Researcher: Which surface does the nanobody cover on this target, the Por secretion system C-terminal sorting domain from Raineya orbicola?

Target: MYNPVLENWAVERVYPNPAQNKANIDLVALFDENYTIKLFNLQGIEMYEQKGSINKGFNQIEVQFGNNLPKGTYLLLLTTPSQMYQHKLIVQ

Starting nanobody: EVQLVESGGGLVQAGGSLRLSCAASGSISRIALMGWYRQAPGKQRVVVASIEASGKTDYSNSVKGRFTISRDNAKNTVYLQMNSLKPEDTAVYYCWLITLDARAYWGQGTQVTVSS

Computed backbone of the complex, before any changes:
Amino acid sequence: MYNPVLENWAVERVYPNPAQNKANIDLVALFDENYTIKLFNLQGIEMYEQKGSINKGFNQIEVQFGNNLPKGTYLLLLTTPSQMYQHKLIVQ
Amino acid sequence: EVQLVESGGGLVQAGGSLRLSCAASGSISRIALMGWYRQAPGKQRVVVASIEASGKTDYSNSVKGRFTISRDNAKNTVYLQMNSLKPEDTAVYYCWLITLDARAYWGQGTQVTVSS
């Protein structure tokens, strides 16, 4: 599904996937914004939340969900005031 | 295939209220999150409000205290109650949803115009 609007930032990659205790999001942004990252399990329960800043230019955000997250498939959601990004993340 | 249909937009005077509705239909995987964003002419879109399957909500700072998001899980419908409307709330409002299998869907939008 395509929405041709002006975007502040774009994700280049999310890795590793599968991940063990952390994953990285590489993105490029036109302007600074604050972000929220959430992981939801298959029952729709939020299992992890992280907040931080996106800076103009290249960003590598380390999502440090740790060793206590049960193995499985998660919805990774990256949100800022301007836009959202969703990704399927496998934790093993 | 998922279709989102917004309704409830229109013209209202400043200080007034509107209630937006968005019904999702089709073969819908389990919904993780539903919400609204808006875009005014010549401006970047803004995520206005979201609601999780659990009922947890989040709002942009510009609408906190004035807007309330809610959902009816039986109807796969999300609502946005907009009170104390200001001219700066004028925009096309789009509903969206994100499923647990990481798919996103957007509606066609409904115009909200707030006159001074």
């Amino acid at each position: 599904m395509y929405n041709p609007v002006l975007e502040n930032w774009a994700v280049e990659r999310v890795y590793p996937n599968p991940a063990q205790n952390k994953a990285n999001i590489d993105l490029v942004a036109l302007f600074d914004e604050n972000y929220t990252i959430k992981l939801f399990n298959l029952q729709g329960i939020e299992m992890y939340e992280q907040k931080g800043s996106i800076n103009k230019g290249f960003n590598q955000i380390e999502v440090q969900f740790g060793n206590n997250l049960p193995k499985g498939t998660y919805l990774l959601l990256l949100t800022t005031p301007s836009q959202m990004y969703q990704h399927k993340l496998i934790v093993q | 295939e998922v279709q989102l249909v917004e309704s409830g937009g229109g013209l209202v005077q400043a200080g007034g209220s509107l209630r937006l509705s968005c019904a999702a239909s089709g073969s819908i995987s389990r919904i993780a999150l539903m919400g609204w964003y808006r875009q005014a002419p010549g401006k970047q879109r803004v995520v206005v409000a979201s609601i999780e399957a659990s009922g947890k909500t989040d709002y942009s700072n510009s609408v906190k205290g004035r807007f309330t998001i809610s959902r009816d899980n039986a109807k796969n419908t999300v609502y946005l109650q907009m009170n104390s409307l200001k001219p700066e709330d004028t925009a096309v409002y789009y509903c969206w949803l994100i499923t647990l299998d990481a798919r996103a869907y957007w509606g066609q939008g409904t115009q909200v115009t707030v006159s001074s």

Modeller: It covers a set of strands and their neighbouring loops. The target offers hydrophobic side chains at Phe40, Leu75 and Met84, and charges at Lys38, Glu46 and Glu49. Numbering runs sequentially along each chain, without an antibody scheme. All structures and binding outcomes here are computed predictions, not measurements.

Researcher: What does the first candidate, Arg30→Gln/Glu52→Ile/Tyr105→Val on the nanobody, do?

Modeller: Arg30 hydrogen-bonds to the target's Gln43 backbone, Glu52 pairs with target Lys38 and rests on Phe40, and Tyr105 has no steady contact. Predicted affinity decreases. Ile52 keeps the Phe40 contact, but the hydrogen bond and salt bridge are gone, which may explain the loss.

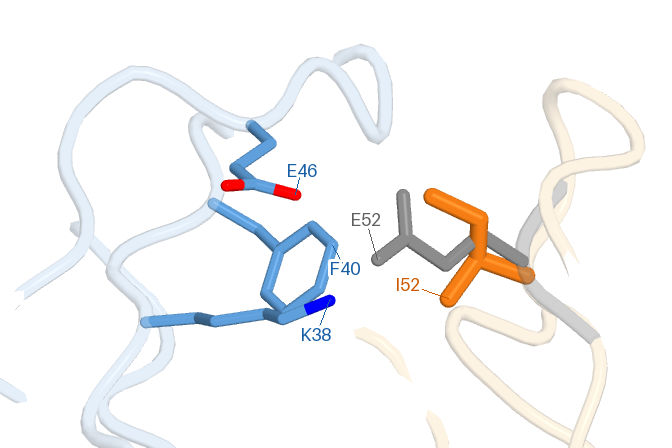
Glu52→Ile near target Lys38, Phe40 and Glu46, with the old side chain gray, the new one orange and target residues blue. These views use one predicted model apiece and draw its polar contacts as dashes; the text goes by what most predictions agree on, which may be fewer bonds.

Researcher: And Arg30→Tyr/Ala102→Gly/Tyr105→Gln?

Modeller: Besides Arg30 and Tyr105, this alters CDR3's Ala102, which lies against target His87 and Lys88. The combination is predicted to weaken binding greatly, with no reliable pose. Glycine gives up a methyl group and loosens the loop, one possible cause.

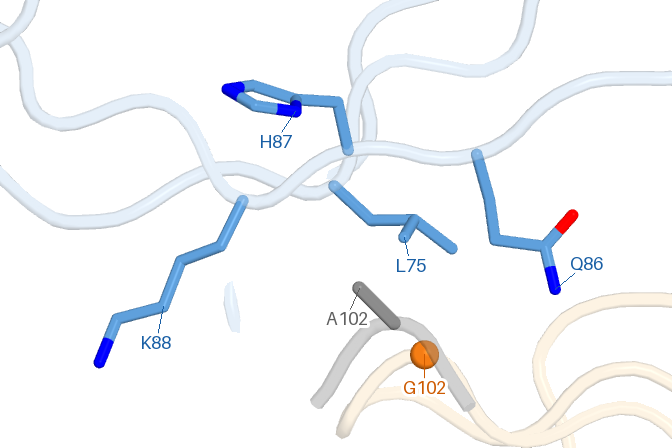
Ala102→Gly beside target Gln86, His87 and Lys88.

Researcher: What about Ser29→Thr/Ala53→Arg/Asp58→Glu?

Modeller: None of the old residues touches the target steadily. Predicted affinity increases, and this becomes the baseline. Glu58 forms a salt bridge with target Lys38, plausibly through its longer reach. Arg53 grazes target Gln43 and Gly44, Thr29 stays clear, and the unchanged Leu33 now meets target Phe40 and Leu77. No single change can be credited.

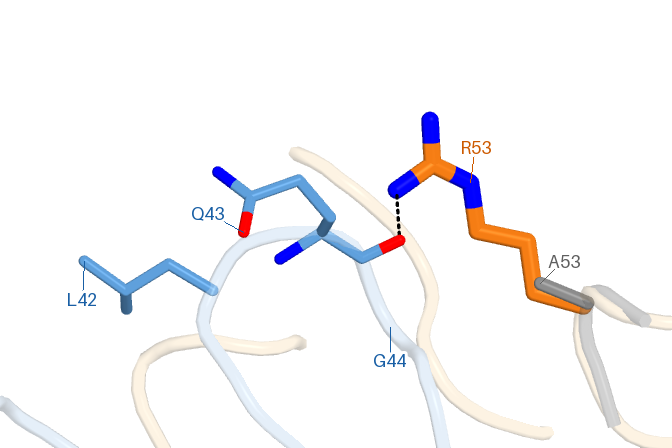
Ala53→Arg near target Leu42, Gln43 and Gly44.

Researcher: How does Glu52→Ile/Leu100→Glu/Ala104→Ser compare?

Modeller: Glu52 pairs with target Lys38, Leu100 sits against target Leu42 and Gly44, and Ala104 brushes target Gln86. Predicted affinity decreases sharply, and the pose is uncertain. Placing a charge against a leucine is probably costly, on top of losing a salt bridge.

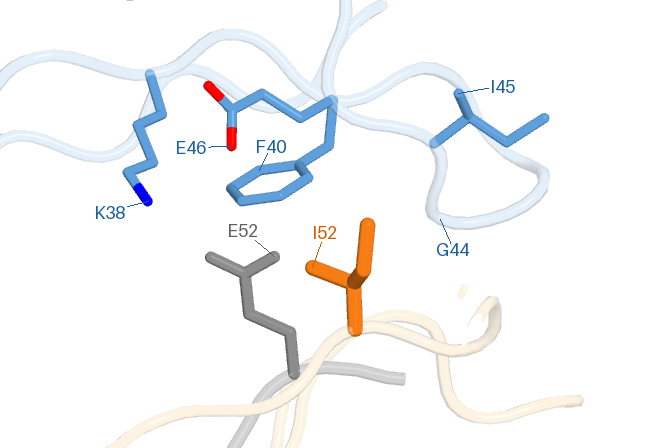
Glu52→Ile with target Lys38, Phe40 and Glu46.

Researcher: And Leu33→Tyr/Glu52→Tyr/Ala104→Gln?

Modeller: CDR1's Leu33 covers target Phe40 and Leu77, with Glu52 and Ala104 placed as before. These changes are predicted to diminish binding. Tyr33 contacts target Leu77 and Met84, Tyr52 lies on Lys38 and Phe40, and Gln104 hydrogen-bonds to Gln86. However, Glu52's salt bridge disappears, as does that between the nanobody's Lys56 and target Glu49. The bulky rings may disturb this charged cluster.

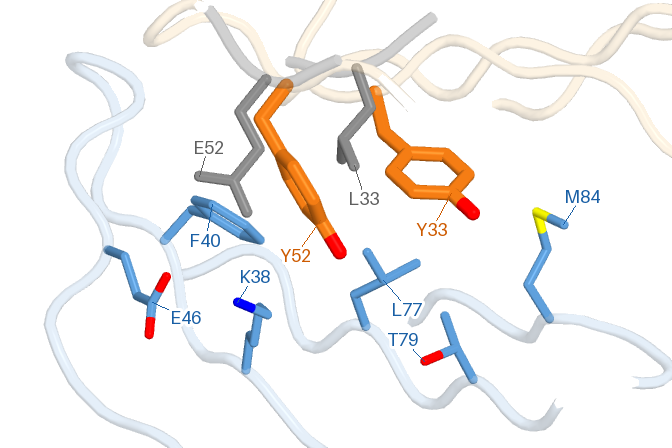
Leu33→Tyr and Glu52→Tyr among target Lys38, Phe40, Leu77 and Met84.

Researcher: What happens with Arg30→Lys/Ile98→Lys/Ala104→Pro?

Modeller: In this baseline Arg30 only skims target Leu42 and Ala104 skims Gln86, while Ile98 rests on target Leu75 and Gln86. The candidate is predicted to weaken binding severely and has no dependable pose. Lysine probably suits that partly hydrophobic spot poorly, and proline could distort CDR3.

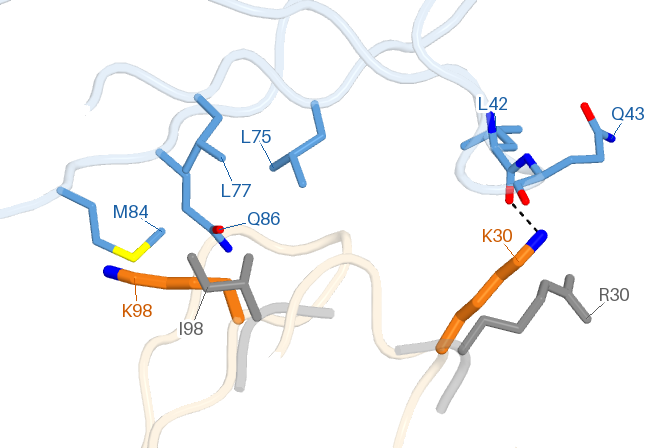
Arg30→Lys and Ile98→Lys with target Leu42, Leu75 and Gln86.

Researcher: And Glu52→Tyr/Lys56→Asp/Ala102→Leu?

Modeller: Glu52 pairs with target Lys38, Lys56 bridges target Glu46 and Glu49, and Ala102 fits against the target's Gln86, His87 and Lys88. Predicted affinity decreases steeply, leaving no credible pose. Aspartate would face two like charges, and leucine may not fit alanine's space.

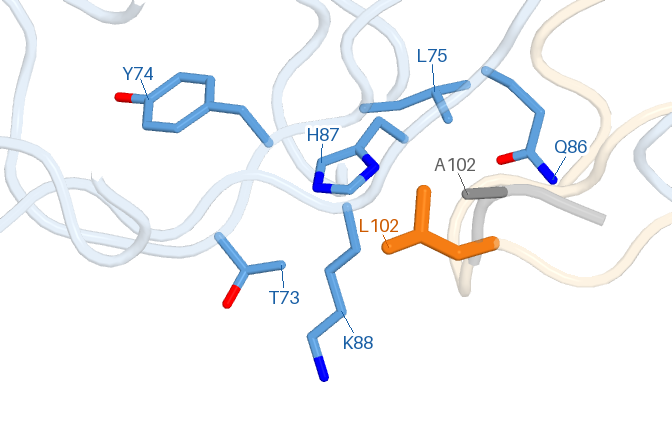
Ala102→Leu beside target Gln86, His87 and Lys88.

Researcher: What of Ile98→Val/Arg103→Asp/Ala104→Gly?

Modeller: Ile98 contacts target Leu75 and Gln86, and the other two just brush Gln86. This set is predicted to boost binding and is carried forward. The replacements keep those contacts, while the framework's Tyr37 gains packing with target Ser82 and Gln83 and a hydrogen bond to the Gln83 backbone. Smaller CDR3 side chains may let the nanobody settle closer.

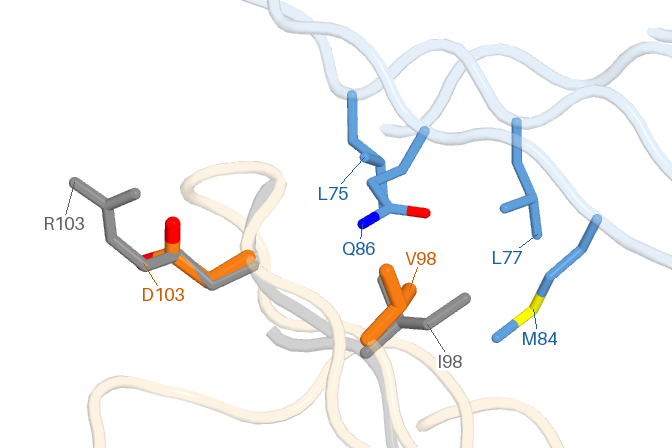
Ile98→Val and Arg103→Asp near target Leu75, Met84 and Gln86.

Researcher: How does Leu33→Asn/Lys56→Gly/Thr99→Pro fare?

Modeller: Leu33 covers target Phe40 and Leu77, Lys56 holds the two target glutamates, and Thr99 grazes target Leu75. The changes are predicted to diminish binding drastically, with no trustworthy pose. Losing a hydrophobic contact and two salt bridges could account for that, as could proline's constraint on the backbone.

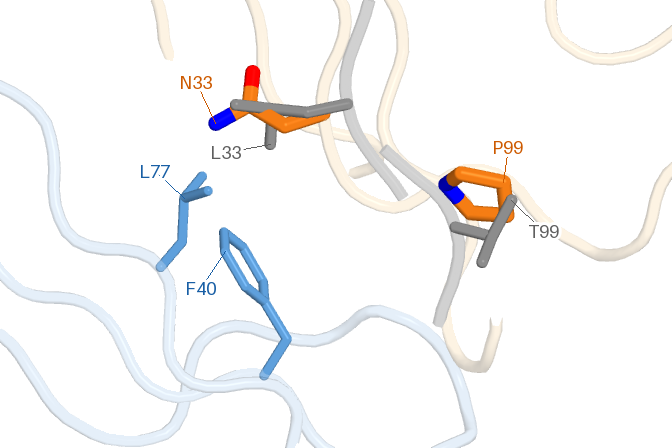
Leu33→Asn and Thr99→Pro with target Phe40 and Leu77.

Researcher: And Arg30→Lys/Lys56→Arg/Ala102→Val?

Modeller: Arg30 now hydrogen-bonds to the target's Leu42 backbone, while Lys56 and Ala102 keep their partners. Predicted affinity decreases substantially. Lys30 loses contact, but Arg56 retains both salt bridges and Val102 even adds target Leu75. The contacts don't explain so large a drop.

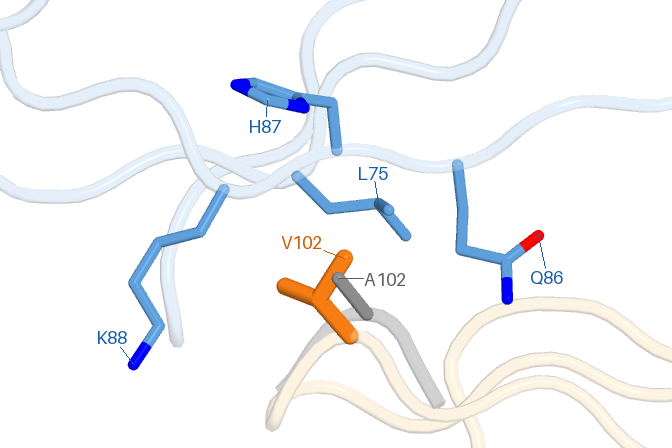
Ala102→Val among target Leu75, Gln86, His87 and Lys88.

Researcher: What about Arg30→Gly/Glu52→Gln/Asp101→Glu?

Modeller: Arg30 bonds to target Leu42, Glu52 pairs with target Lys38 but sits near the like-charged Glu46, and Asp101 skims target Lys88. Predicted affinity is essentially unchanged, so the baseline stays. Gly30 makes no steady contact, Glu101 still skims Lys88, and CDR3 loses contacts from Leu100 to target Gly44 and Ala102 to target Gln86. Gln52 keeps Phe40 and hydrogen-bonds to Glu46, so relieved repulsion may offset the lost salt bridge.

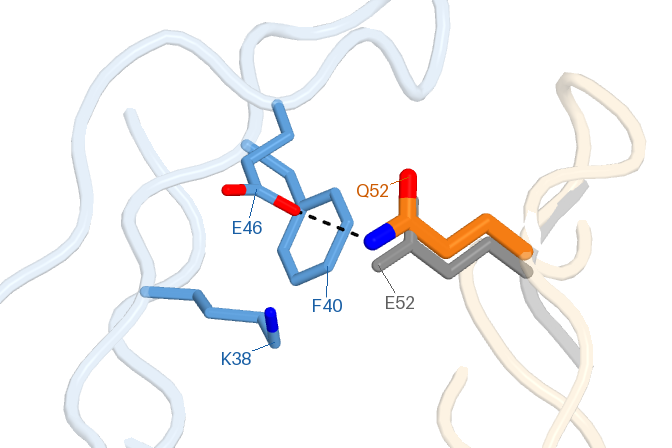
Glu52→Gln with target Lys38, Phe40 and Glu46.

Researcher: And Arg30→His/Glu58→Phe/Thr99→Asn?

Modeller: Arg30 bonds to target Leu42, Glu58 pairs with target Lys38, and Thr99 grazes target Leu75. Together the changes are predicted to weaken binding markedly. Asn99 still grazes Leu75, but His30 and Phe58 have no steady partner, and the framework's Gln44 loses a hydrogen bond to the target's Leu6 backbone. Since the previous candidate tolerates losing Arg30, the missing salt bridge is a likelier cause.

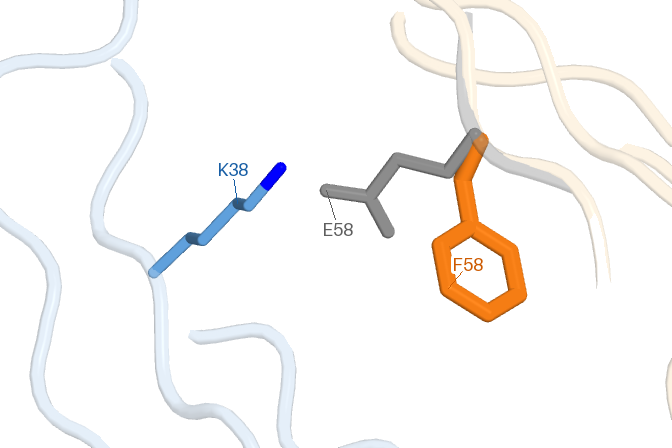
Glu58→Phe near target Lys38.

Researcher: What does Ala102→Gly/Gly104→His do?

Modeller: Ala102 lies along the target's Gln86 to Lys88, and Gly104 just reaches Gln86. There is a large decrease in predicted affinity, and no pose is convincing. Removing the methyl group while adding a ring nearby may unseat CDR3.

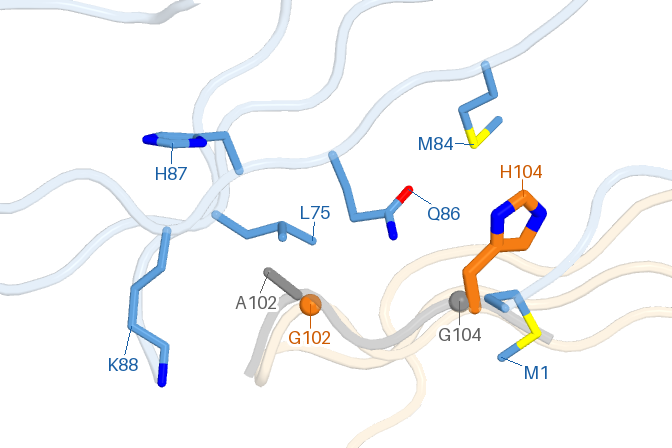
Ala102→Gly and Gly104→His near target Gln86, His87 and Lys88.

Researcher: And Val98→Ser/Asp101→Leu/Ala102→Asn?

Modeller: Val98 rests on target Leu75 and Gln86, Asp101 skims target Lys88, and Ala102 lies against that same strand. This candidate is predicted to diminish binding heavily, without a reliable pose. Polar groups replace two small nonpolar contacts, which probably spoils the packing.

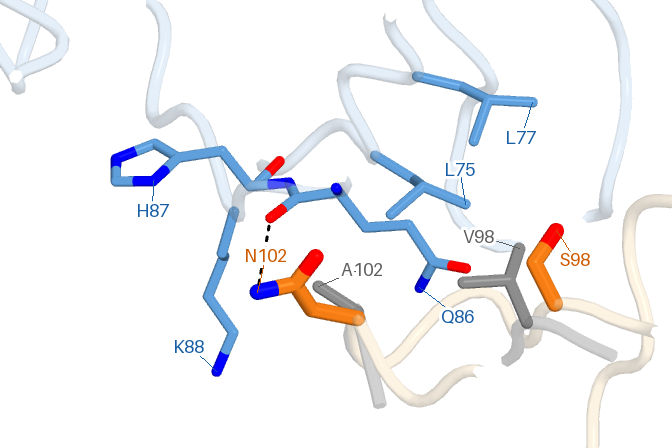
Val98→Ser and Ala102→Asn with target Leu75, Gln86, His87 and Lys88.

Researcher: What about Glu52→Met/Thr99→Ile?

Modeller: Glu52 contacts target Lys38 and Phe40, and Thr99 lightly touches target Leu75. Predicted affinity decreases greatly, and the placement is uncertain. Methionine cannot pair with either nearby target charge, and Thr99 may help shape the loop.

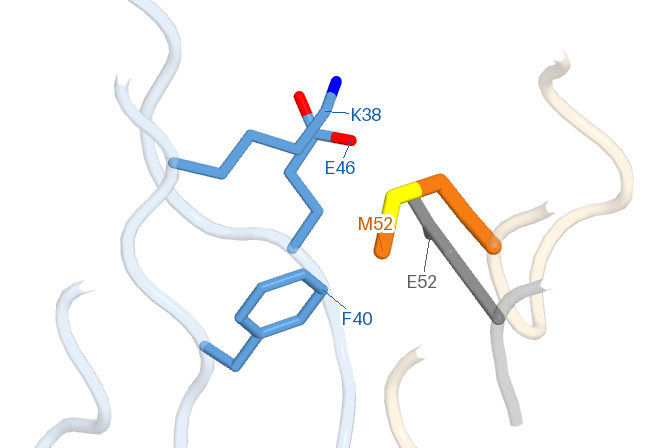
Glu52→Met beside target Lys38, Phe40 and Glu46.

Researcher: And Leu33→Ile/Thr57→Ile?

Modeller: Leu33 covers target Phe40 and Leu77, whereas CDR2's Thr57 has no steady contact. The pair is predicted to strengthen binding and becomes the baseline. Ile33 keeps only Leu77 and Ile57 stays off the target, so the contacts don't explain the gain.

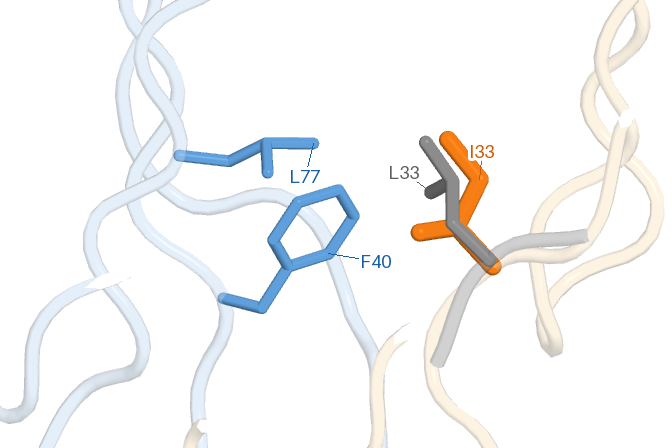
Leu33→Ile with target Phe40 and Leu77.

Researcher: Which design is best overall?

Modeller: That one, which carries Ser29→Thr/Leu33→Ile/Ala53→Arg/Thr57→Ile/Asp58→Glu/Ile98→Val/Arg103→Asp/Ala104→Gly. Its predicted affinity is far above the starting design's, and its interface is modelled with confidence.

Final nanobody: EVQLVESGGGLVQAGGSLRLSCAASGSITRIAIMGWYRQAPGKQRVVVASIERSGKIEYSNSVKGRFTISRDNAKNTVYLQMNSLKPEDTAVYYCWLVTLDADGYWGQGTQVTVSS

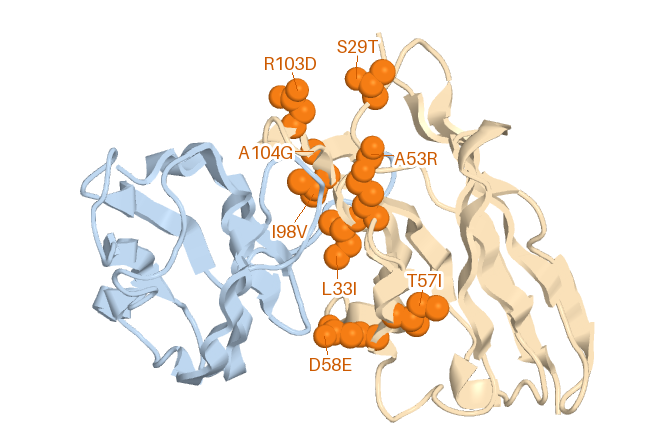
The final complex, with the target pale blue, the nanobody pale orange and side chains that differ from the start as orange spheres.

Researcher: So what does this target want from a binder?

Modeller: The predictions favor aliphatic side chains on its hydrophobic surface: Ile33 on target Leu77, Val98 on Leu75 and Met84, and Leu100 on Leu42. Small Ala102 fits along the target's Gln86 to Lys88, and Trp96 and Trp106 cover target Met84. In CDR2, Glu52 and Glu58 pair with target Lys38, and Lys56 with Glu46 and Glu49, though glutamine appears tolerable at 52. The framework's Tyr37, Arg45 and Val47 hydrogen-bond to the target backbone from Thr80 to Gln83.

The predictions disfavor polar or charged residues at the nanobody's 33, 98 and 100, hydrophobic or aromatic ones at 52 and 58, and replacing Lys56, Thr99 or Ala102. Every candidate combines changes, so these preferences are inferences.